Substitutions in a minibinder against a ChaN domain-containing protein

The starting design was a 74-residue minibinder that paired two of its strands with strands of its target, a haem-binding uptake Tiki superfamily ChaN domain-containing protein from an Acidobacteriota bacterium.

Target sequence, possibly a single domain: MEFAKANGLDVVAANAPRRYVNLVSRKGKNSLNLLSDEAKRWIAPLPYADASARYTNKFIKLMGSGGNLTHQDDNQRKLLEAQSLWDATMAFSISESLSRVKNPLIIHVNGAFHSEEGLGIPEHLKIYSPKARFIVITIRRENSLTFDPSKHLNLGDFLILTRQEATN

Starting binder: SPEDLEIVLYDVEKQEELPNSAELKRDEDGDLYAEVKFPRHKGVLPEEGMTLRIPYDIVAPDRDVSVSIRLVVN

In silico complex, binder last:
């Protein structure tokens, strides 16, 4: 990938194929057990871990309803399982790349929801490579360059804020 | 204009700006990127720190989209 080559680093680029993520969103994670052995090579080992309670809460709030955690919609569960397939597959790809290189420094780029607050990908990575250490750099384009604790806490180890005010 | 992009780097735990750590540049093909200098970070980034070249479309994402970069070591 161009980003890693520009920095002289190894890259993990193995996202789950969209058709398998879509399959889970429609039919749930157990539908993946019917895939051929060849198809299963493109995704995390089955079974992959369920979303944590904290990830689940964050996902439900982002879907625009303040849902009760004790009442779970079947469609919502399938969407969470699809998100977790994505997270687990990326985490497993990172874990495999770590084993290939002596003294590796692996770069992985993702939409921030999948790693914010140490949730999602990092939770799965702890399962596959419990000794791995990492930093997270989060990047957000905003109207302000000022650090705001109400928005920016728990976004990682480093935060890059960018602003582009192209007023005439 | 893409060249007018302003970039600031923060240490999140300390809630402090790391001044003079980011600069927008062009590569050999004329493509914009941010050169960002990260200090030593315990156990992951080396003592001399690390400089990353981050493509423009990653440092200037669509509004309401966040991007994360993870650097992982064994």
């Amino acid at each position: 990938m161009e980003f890693a080559k520009a920095n002289g680093l190894d890259v993990v680029a193995a996202n789950a194929p969209r058709r398998y993520v879509n399959l889970v969103s429609r039919k749930g994670k157990n539908s993946l057990n019917l895939l051929s052995d060849e198809a299963k090579r493109w995704i995390a080992p089955l079974p992959y871990a369920d979303a944590s309670a904290r990830y689940t809460n964050k996902f439900i709030k982002l879907m625009g309803s303040g849902g009760n955690l004790t009442h779970q919609d079947d469609n919502q569960r399938k969407l969470l399982e699809a998100q977790s397939l994505w997270d687990a597959t990326m985490a497993f790809s990172i874990s495999e790349s770590l084993s290939r290189v002596k003294n590796p420094l692996i770069i992985h780029v993702n939409g921030a929801f999948h790693s914010e607050e140490g949730l999602g990908i990092p939770e799965h990575l702890k399962i596959y490579s419990p000794k791995a250490r990492f930093i997270v750099i989060t990047i957000r384009r905003e109207n302000s360059l000022t650090f705001d604790p109400s928005k920016h806490l728990n976004l990682g180890d480093f935060l890059i804020l960018t602003r582009q005010e192209a007023t005439n | 204009s893409p060249e007018d992009l302003e970039i600031v780097l923060y240490d999140v735990e300390k809630q402090e700006e790391l001044p003079n750590s980011a600069e927008l540049k062009r590569d050999e093909d004329g493509d914009l990127y941010a050169e960002v200098k990260f200090p030593r970070h315990k156990g992951v980034l080396p003592e001399e720190g690390m400089t990353l070249r981050i493509p423009y479309d990653i440092v200037a994402p669509d509004r309401d989209v966040s991007v994360s970069i993870r650097l992982v070591v064994n």

Binder strand 1 ran beside target L159 to R163. Strand 6, from S66 to V73, made backbone hydrogen bonds to target I106 to A112 on one side and R133 to I139 on the other. Strand 5 lay against the target helix carrying F3 and N7, and several binder side chains surrounded target F158. All structures and effects on binding here were computed, not measured. Each round was compared with the baseline, meaning the best design up to that point.

1. E6→N/V67→L changed both pairing strands. Binder E6 had formed a salt bridge with target R163 and touched L145, while V67 shared a backbone hydrogen bond with target I139. With both substitutions, affinity was predicted to stay put, and the baseline stood. The backbone pairing survived, and N6 traded the salt bridge for a hydrogen bond to target E165, so one polar contact may have compensated for the other.

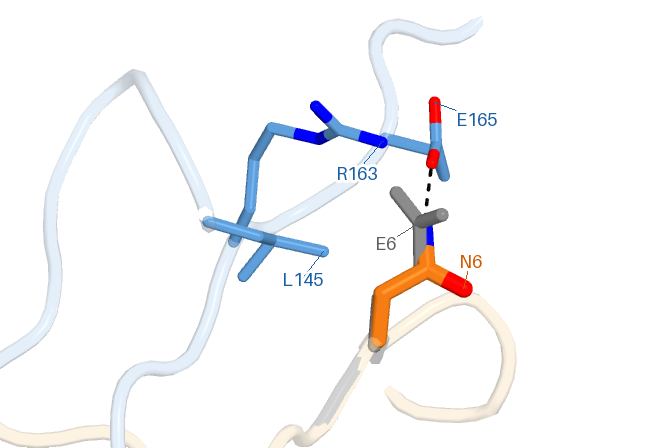
E6→N near target L145, R163 and E165, with the old side chain gray, the new one orange and target residues blue. Each close-up shows one of several predicted models, with close polar atoms joined by dashes; the text follows the consensus of the predictions, so the two can differ.

2. L45→I/V72→L involved a loop leucine resting on target I135 and a strand 6 valine among target I94, L98 and F134. Where these were made, computed affinity was preserved, and neither was kept. I45 still met target I135, while L72 exchanged its contact with target L98 for one with I106. Both sites apparently accepted a reshaped aliphatic side chain.

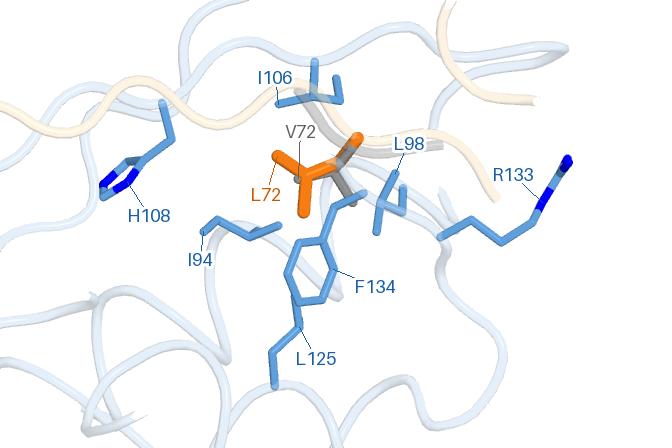
V72→L among target I94, L98, I106 and F134.

3. E6→I/V12→Y replaced the salt bridge partner of target R163 and a loop valine lying against target F147 and G156 to L159. Introduced into the baseline, the pair produced no net change in predicted binding and was dropped. Y12 reached target L155 and hydrogen-bonded to the H152 backbone. Those additions may have been offset by losing the salt bridge and binder Y10's hydrogen bonds to target L145 and F147.

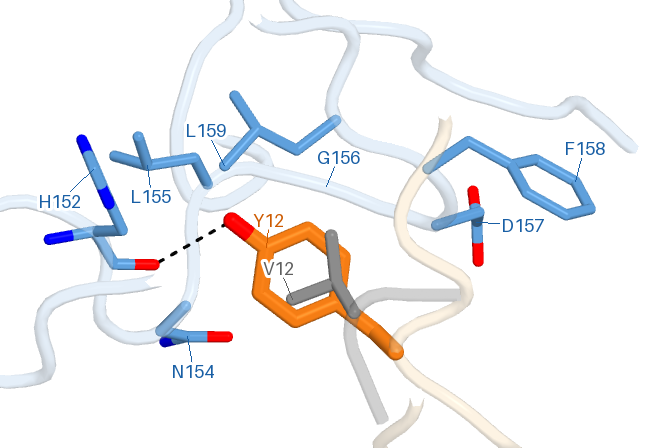
V12→Y beside target H152 and N154 to L159.

4. L18→S/P61→E put polar residues into loop positions that had touched target F158 and R141, respectively. Affinity was expected to hold level, so the baseline remained. S18 had no stable partner, and E61 only grazed target R141 despite their opposite charges. New contacts from binder V59 and A60 to target I139 and R141 perhaps made up the difference.

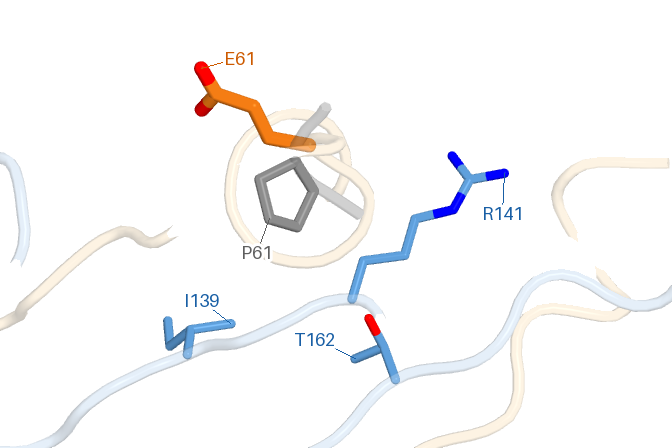
P61→E near target I139, R141 and T162.

5. D4→Q removed a charge from the binder's N-terminal loop, where the aspartate had only brushed target R163. Modelled affinity was preserved, and the substitution was set aside. Glutamine made similarly glancing contact with target R163 and E165, suggesting that this side chain was too peripheral to matter much.

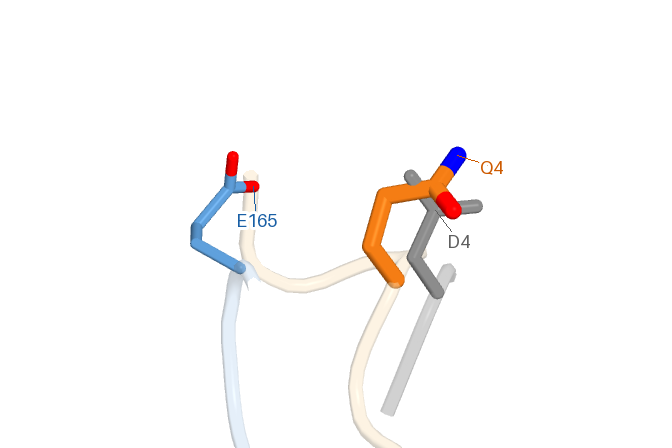
D4→Q near target E165.

6. S1→D/S66→A replaced the terminal serine, whose backbone bonded to target Q164, and a strand 6 serine that touched target A112 and hydrogen-bonded to R140. The pair produced no net change in computed binding and was not retained. A66 lost the bond to target R140, but both positions kept their backbone bonds, which probably mattered more than the hydroxyls.

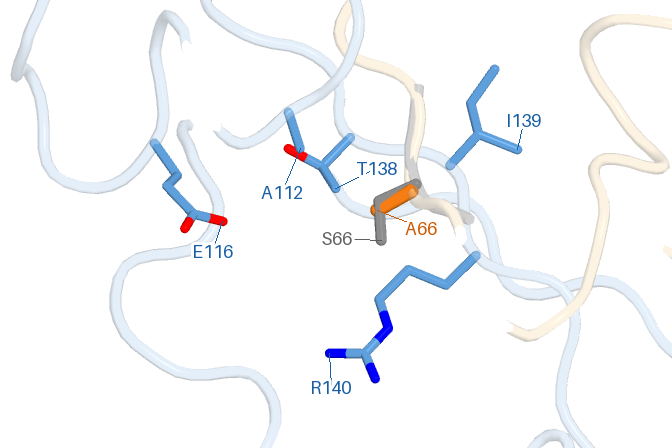
S66→A near target A112, T138 and R140.

7. R70→I changed a strand 6 residue that had lain against target I121 and F134 and paired with the H108 backbone. With this substitution, affinity was predicted to increase, and the design became the baseline. I70 touched target S115 and I121, although the H108 and F134 contacts dropped out of this model. Nearby, binder V72 and V73 picked up target L125 and P104. A plausible reason is that isoleucine favors strands and avoids placing a charge in largely nonpolar surroundings.

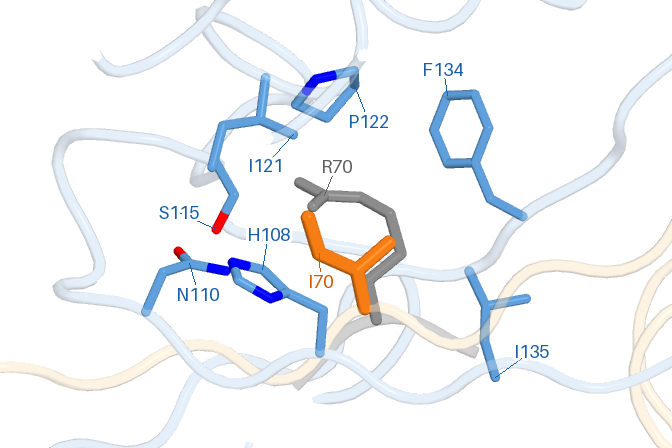
R70→I among target H108, S115, I121 and F134.

8. E16→G, made on the baseline now carrying I70, removed a strand 2 side chain with no lasting target contact. Predicted affinity was preserved, and E16 stayed. Glycine made no stable contact either. It usually destabilizes strands, but any such cost was not evident in the modelled binding.

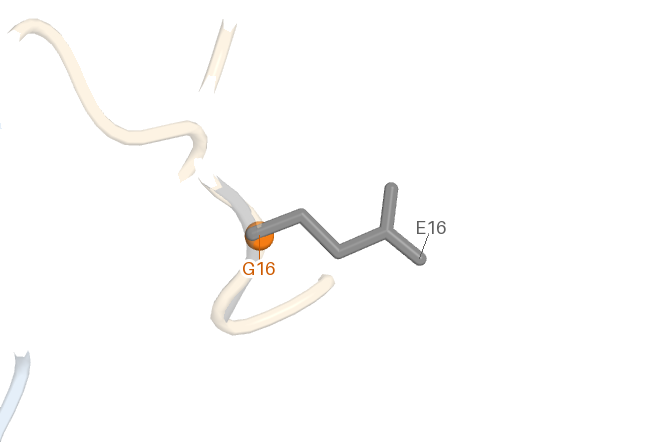
E16→G, with no target residue close enough to be drawn.

9. M50→L altered a strand 5 methionine that had touched target L105 in the starting design but lacked a consistent partner in the baseline. It produced no net change in predicted binding and was left out. Leucine restored the contact with target L105, while binder H41 lost a hydrogen bond to target D157 and V73 lost target P104. These small shifts may have cancelled.

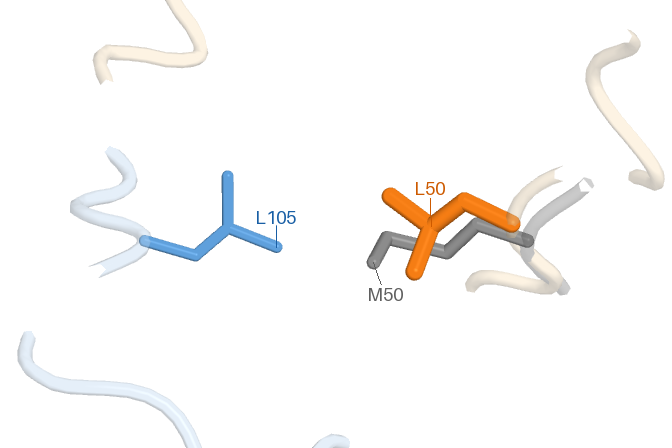
M50→L beside target L105.

10. L18→P replaced the loop leucine that leaned on target F158. With proline there, affinity was expected to stay put, and the baseline was unchanged. Like serine earlier, proline gave up the contact, though binder D11 now touched target F158. The leucine seemed dispensable, perhaps because other binder residues also covered that ring.

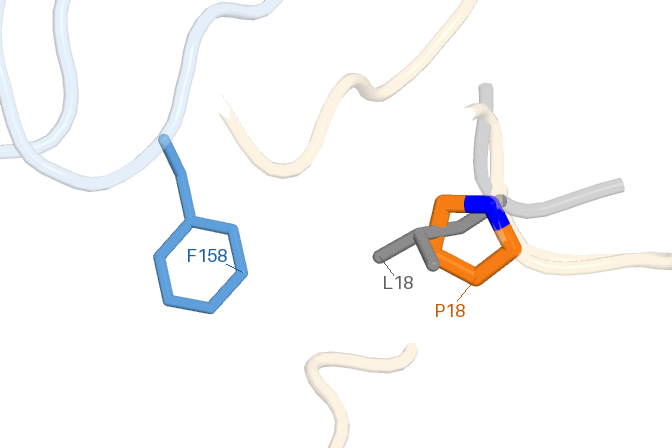
L18→P near target F158.

11. I69→V shortened a strand 6 side chain nestled among target F3, I137 and I139. Where this was made, computed affinity held, and isoleucine was retained. Valine kept target F3 and the backbone bond to I137 but no longer packed against either target isoleucine. A new contact between binder I58 and target F3 may have compensated.

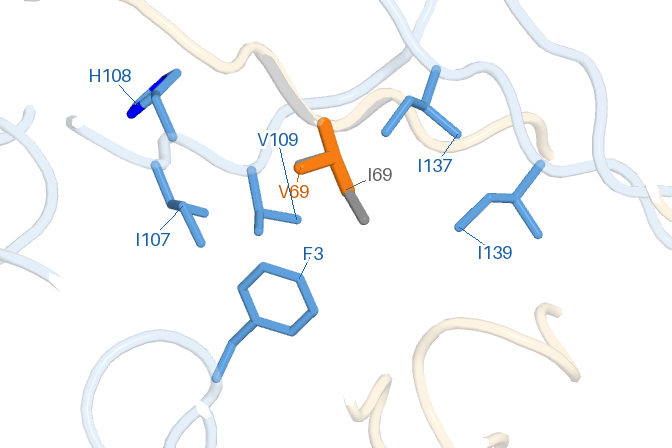
I69→V among target F3, I107, I137 and I139.

12. R53→K changed a strand 5 residue that touched target A6 and bonded through its backbone to N7. Introduced into the baseline, it left predicted binding level and was not adopted. Lysine lost the contact with target A6 but kept the backbone bond, suggesting that the arginine side chain contributed little.

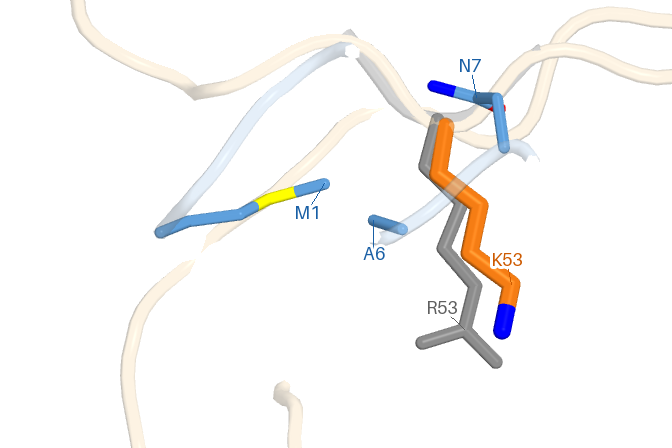
R53→K near target M1, A6 and N7.

13. E6→K/Y10→W reversed the charge facing target R163 and E165 and enlarged the strand 1 aromatic lying against target L145, F147 and L161. Affinity was predicted to stay the same, so neither went forward. K6 lost the salt bridge but also removed a like-charge pairing with target E165, possibly an even trade. W10 gained contact with target T146 and kept a hydrogen bond to the L145 backbone, but lost the one to F147.

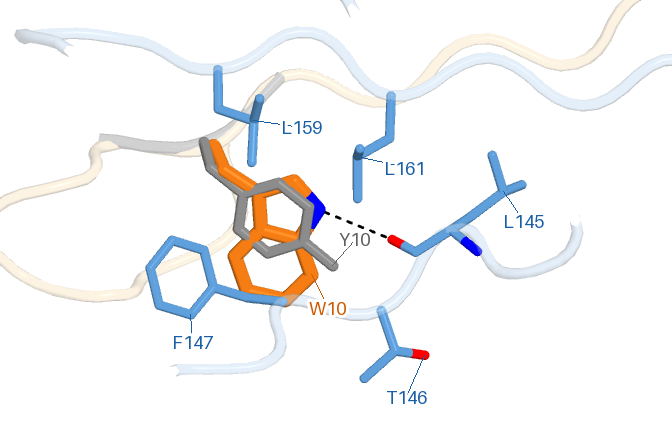
Y10→W beside target L145, T146, F147 and L161.

14. S21→V/R63→P changed a loop serine with no regular target partner and a loop arginine close to the like-charged target R141. Modelled affinity was preserved, and the baseline stood. V21 remained unengaged, while P63 settled against target R141. Removing the charge brought no evident benefit, perhaps because repulsion between flexible arginines had been weak.

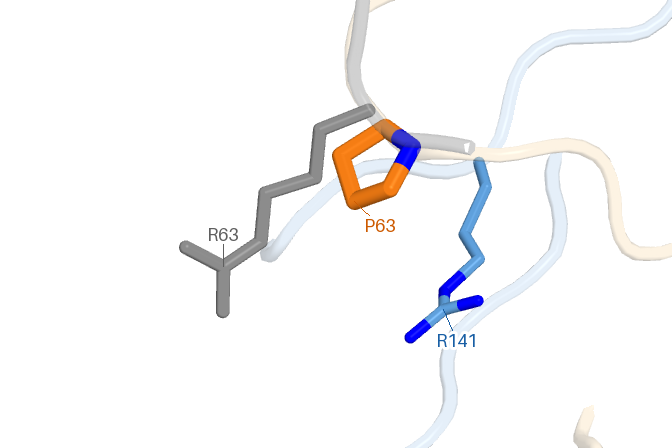
R63→P beside target R141.

15. P2→Y placed an aromatic in the N-terminal loop, where proline had only skimmed target Q164. It produced no net change in computed binding and was discarded. Tyrosine found no stable contact, so its extra surface presumably went unused.

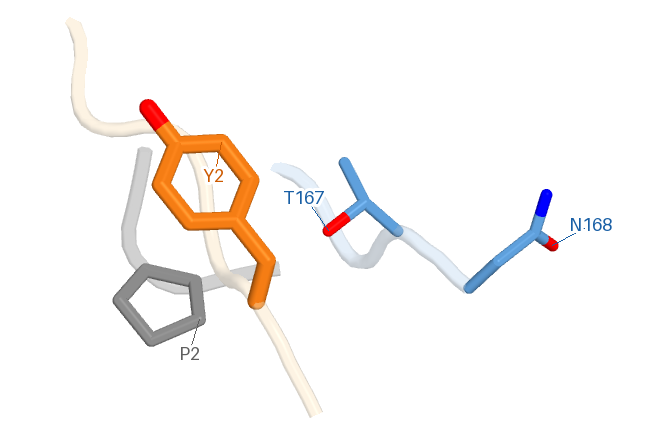
P2→Y near target T167 and N168, with the old binder laid onto the new pose.

16. S1→N/L71→M changed the terminal residue bonded to target Q164 and a strand 6 leucine against target I135 and I137. With this pair, affinity was expected to stay put, and neither was kept. N1 retained the backbone bond, and M71 additionally reached target L105 and I107. The contacts alone did not explain why that wider reach gave no advantage.

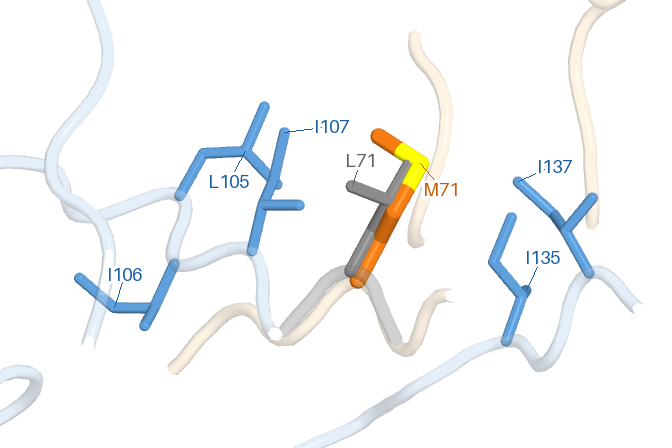
L71→M among target L105, I107, I135 and I137.

17. H41→F/R53→H replaced a loop histidine that touched target I135 and F158 and hydrogen-bonded to D157, along with the arginine beside target A6 and N7. Predicted affinity was preserved, leaving the baseline in place. F41 kept the same neighbors without the hydrogen bond, and H53 merely brushed target F3. Ring packing may have been enough at position 41, and position 53 again looked permissive.

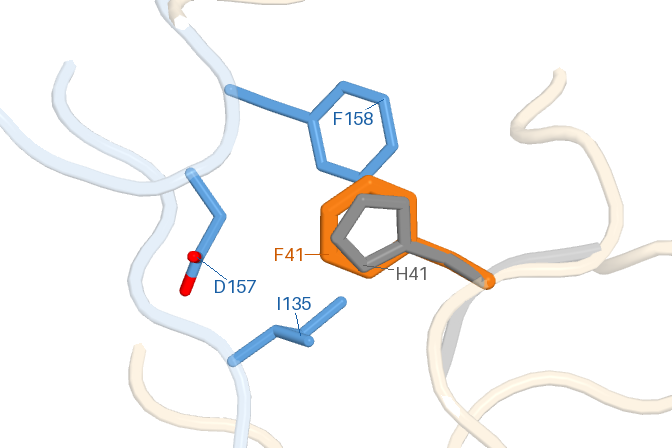
H41→F beside target I135, D157 and F158.

18. Y10→I/S68→A removed a hydroxyl from each pairing strand. Y10 had touched target L145, F147 and L161 and hydrogen-bonded to the L145 and F147 backbones, while S68 had bonded to target S115 and T138. Introduced into the baseline, the pair produced a gain in predicted binding and was kept. Those hydrogen bonds disappeared, but I10 sat against target F147, L159 and L161, and A68 touched target A112 and paired with the N110 backbone. Compact nonpolar groups may have fitted well while avoiding the cost of stripping water from hydroxyls. Neither substitution was tried alone, so the credit could not be divided.

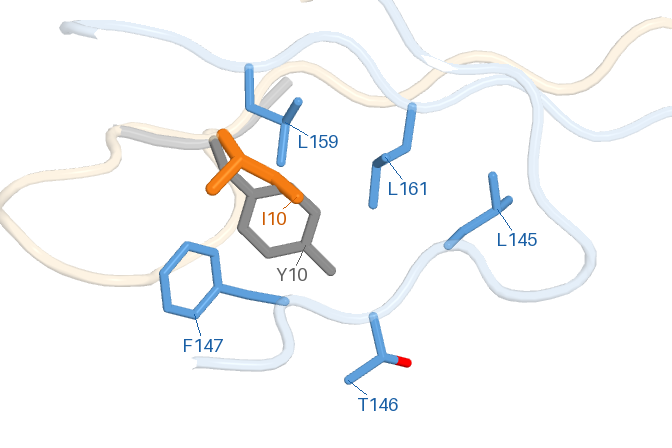
Y10→I beside target L145, F147, L159 and L161.

The best design carried Y10→I/S68→A/R70→I. It had a confidently modelled interface and was predicted to bind far better than the start.

Final binder: SPEDLEIVLIDVEKQEELPNSAELKRDEDGDLYAEVKFPRHKGVLPEEGMTLRIPYDIVAPDRDVSVAIILVVN

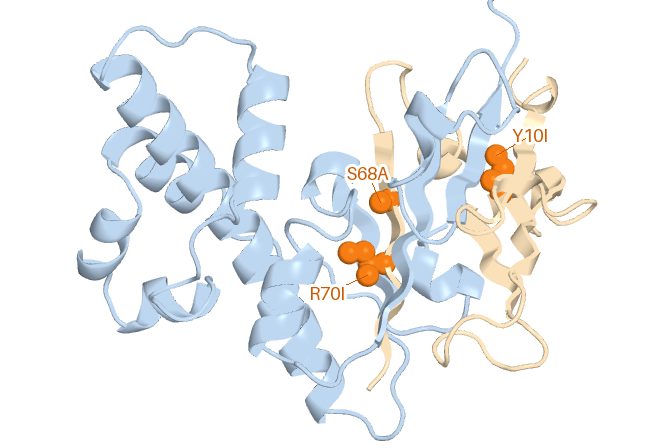
The final complex, with the target pale blue, the binder pale orange and side chains that differ from the start as orange spheres.

Overall, the predictions favored a binder that kept its backbone pairing along strands 1 and 6 and lined those strands with nonpolar side chains. The clearest case was isoleucine in place of arginine at binder position 70, facing target I121. Isoleucine at 10 and alanine at 68 were favored as a pair. Binder positions 69, 71 and 72 supplied further hydrophobic packing and tolerated conservative replacements, while L9, V12, F38, P39 and a ring at 41 covered target F158.

The predictions argued against a long charged residue at binder position 70 and against keeping both hydroxyl-bearing residues at 10 and 68, despite their hydrogen bonds. They showed no benefit from designs with larger aromatics at 2, 10 or 12, or with altered charges at 4, 6, 61 or 63. Extra contacts often left predicted affinity unchanged, and both gains came from putting smaller, nonpolar side chains on the paired strands.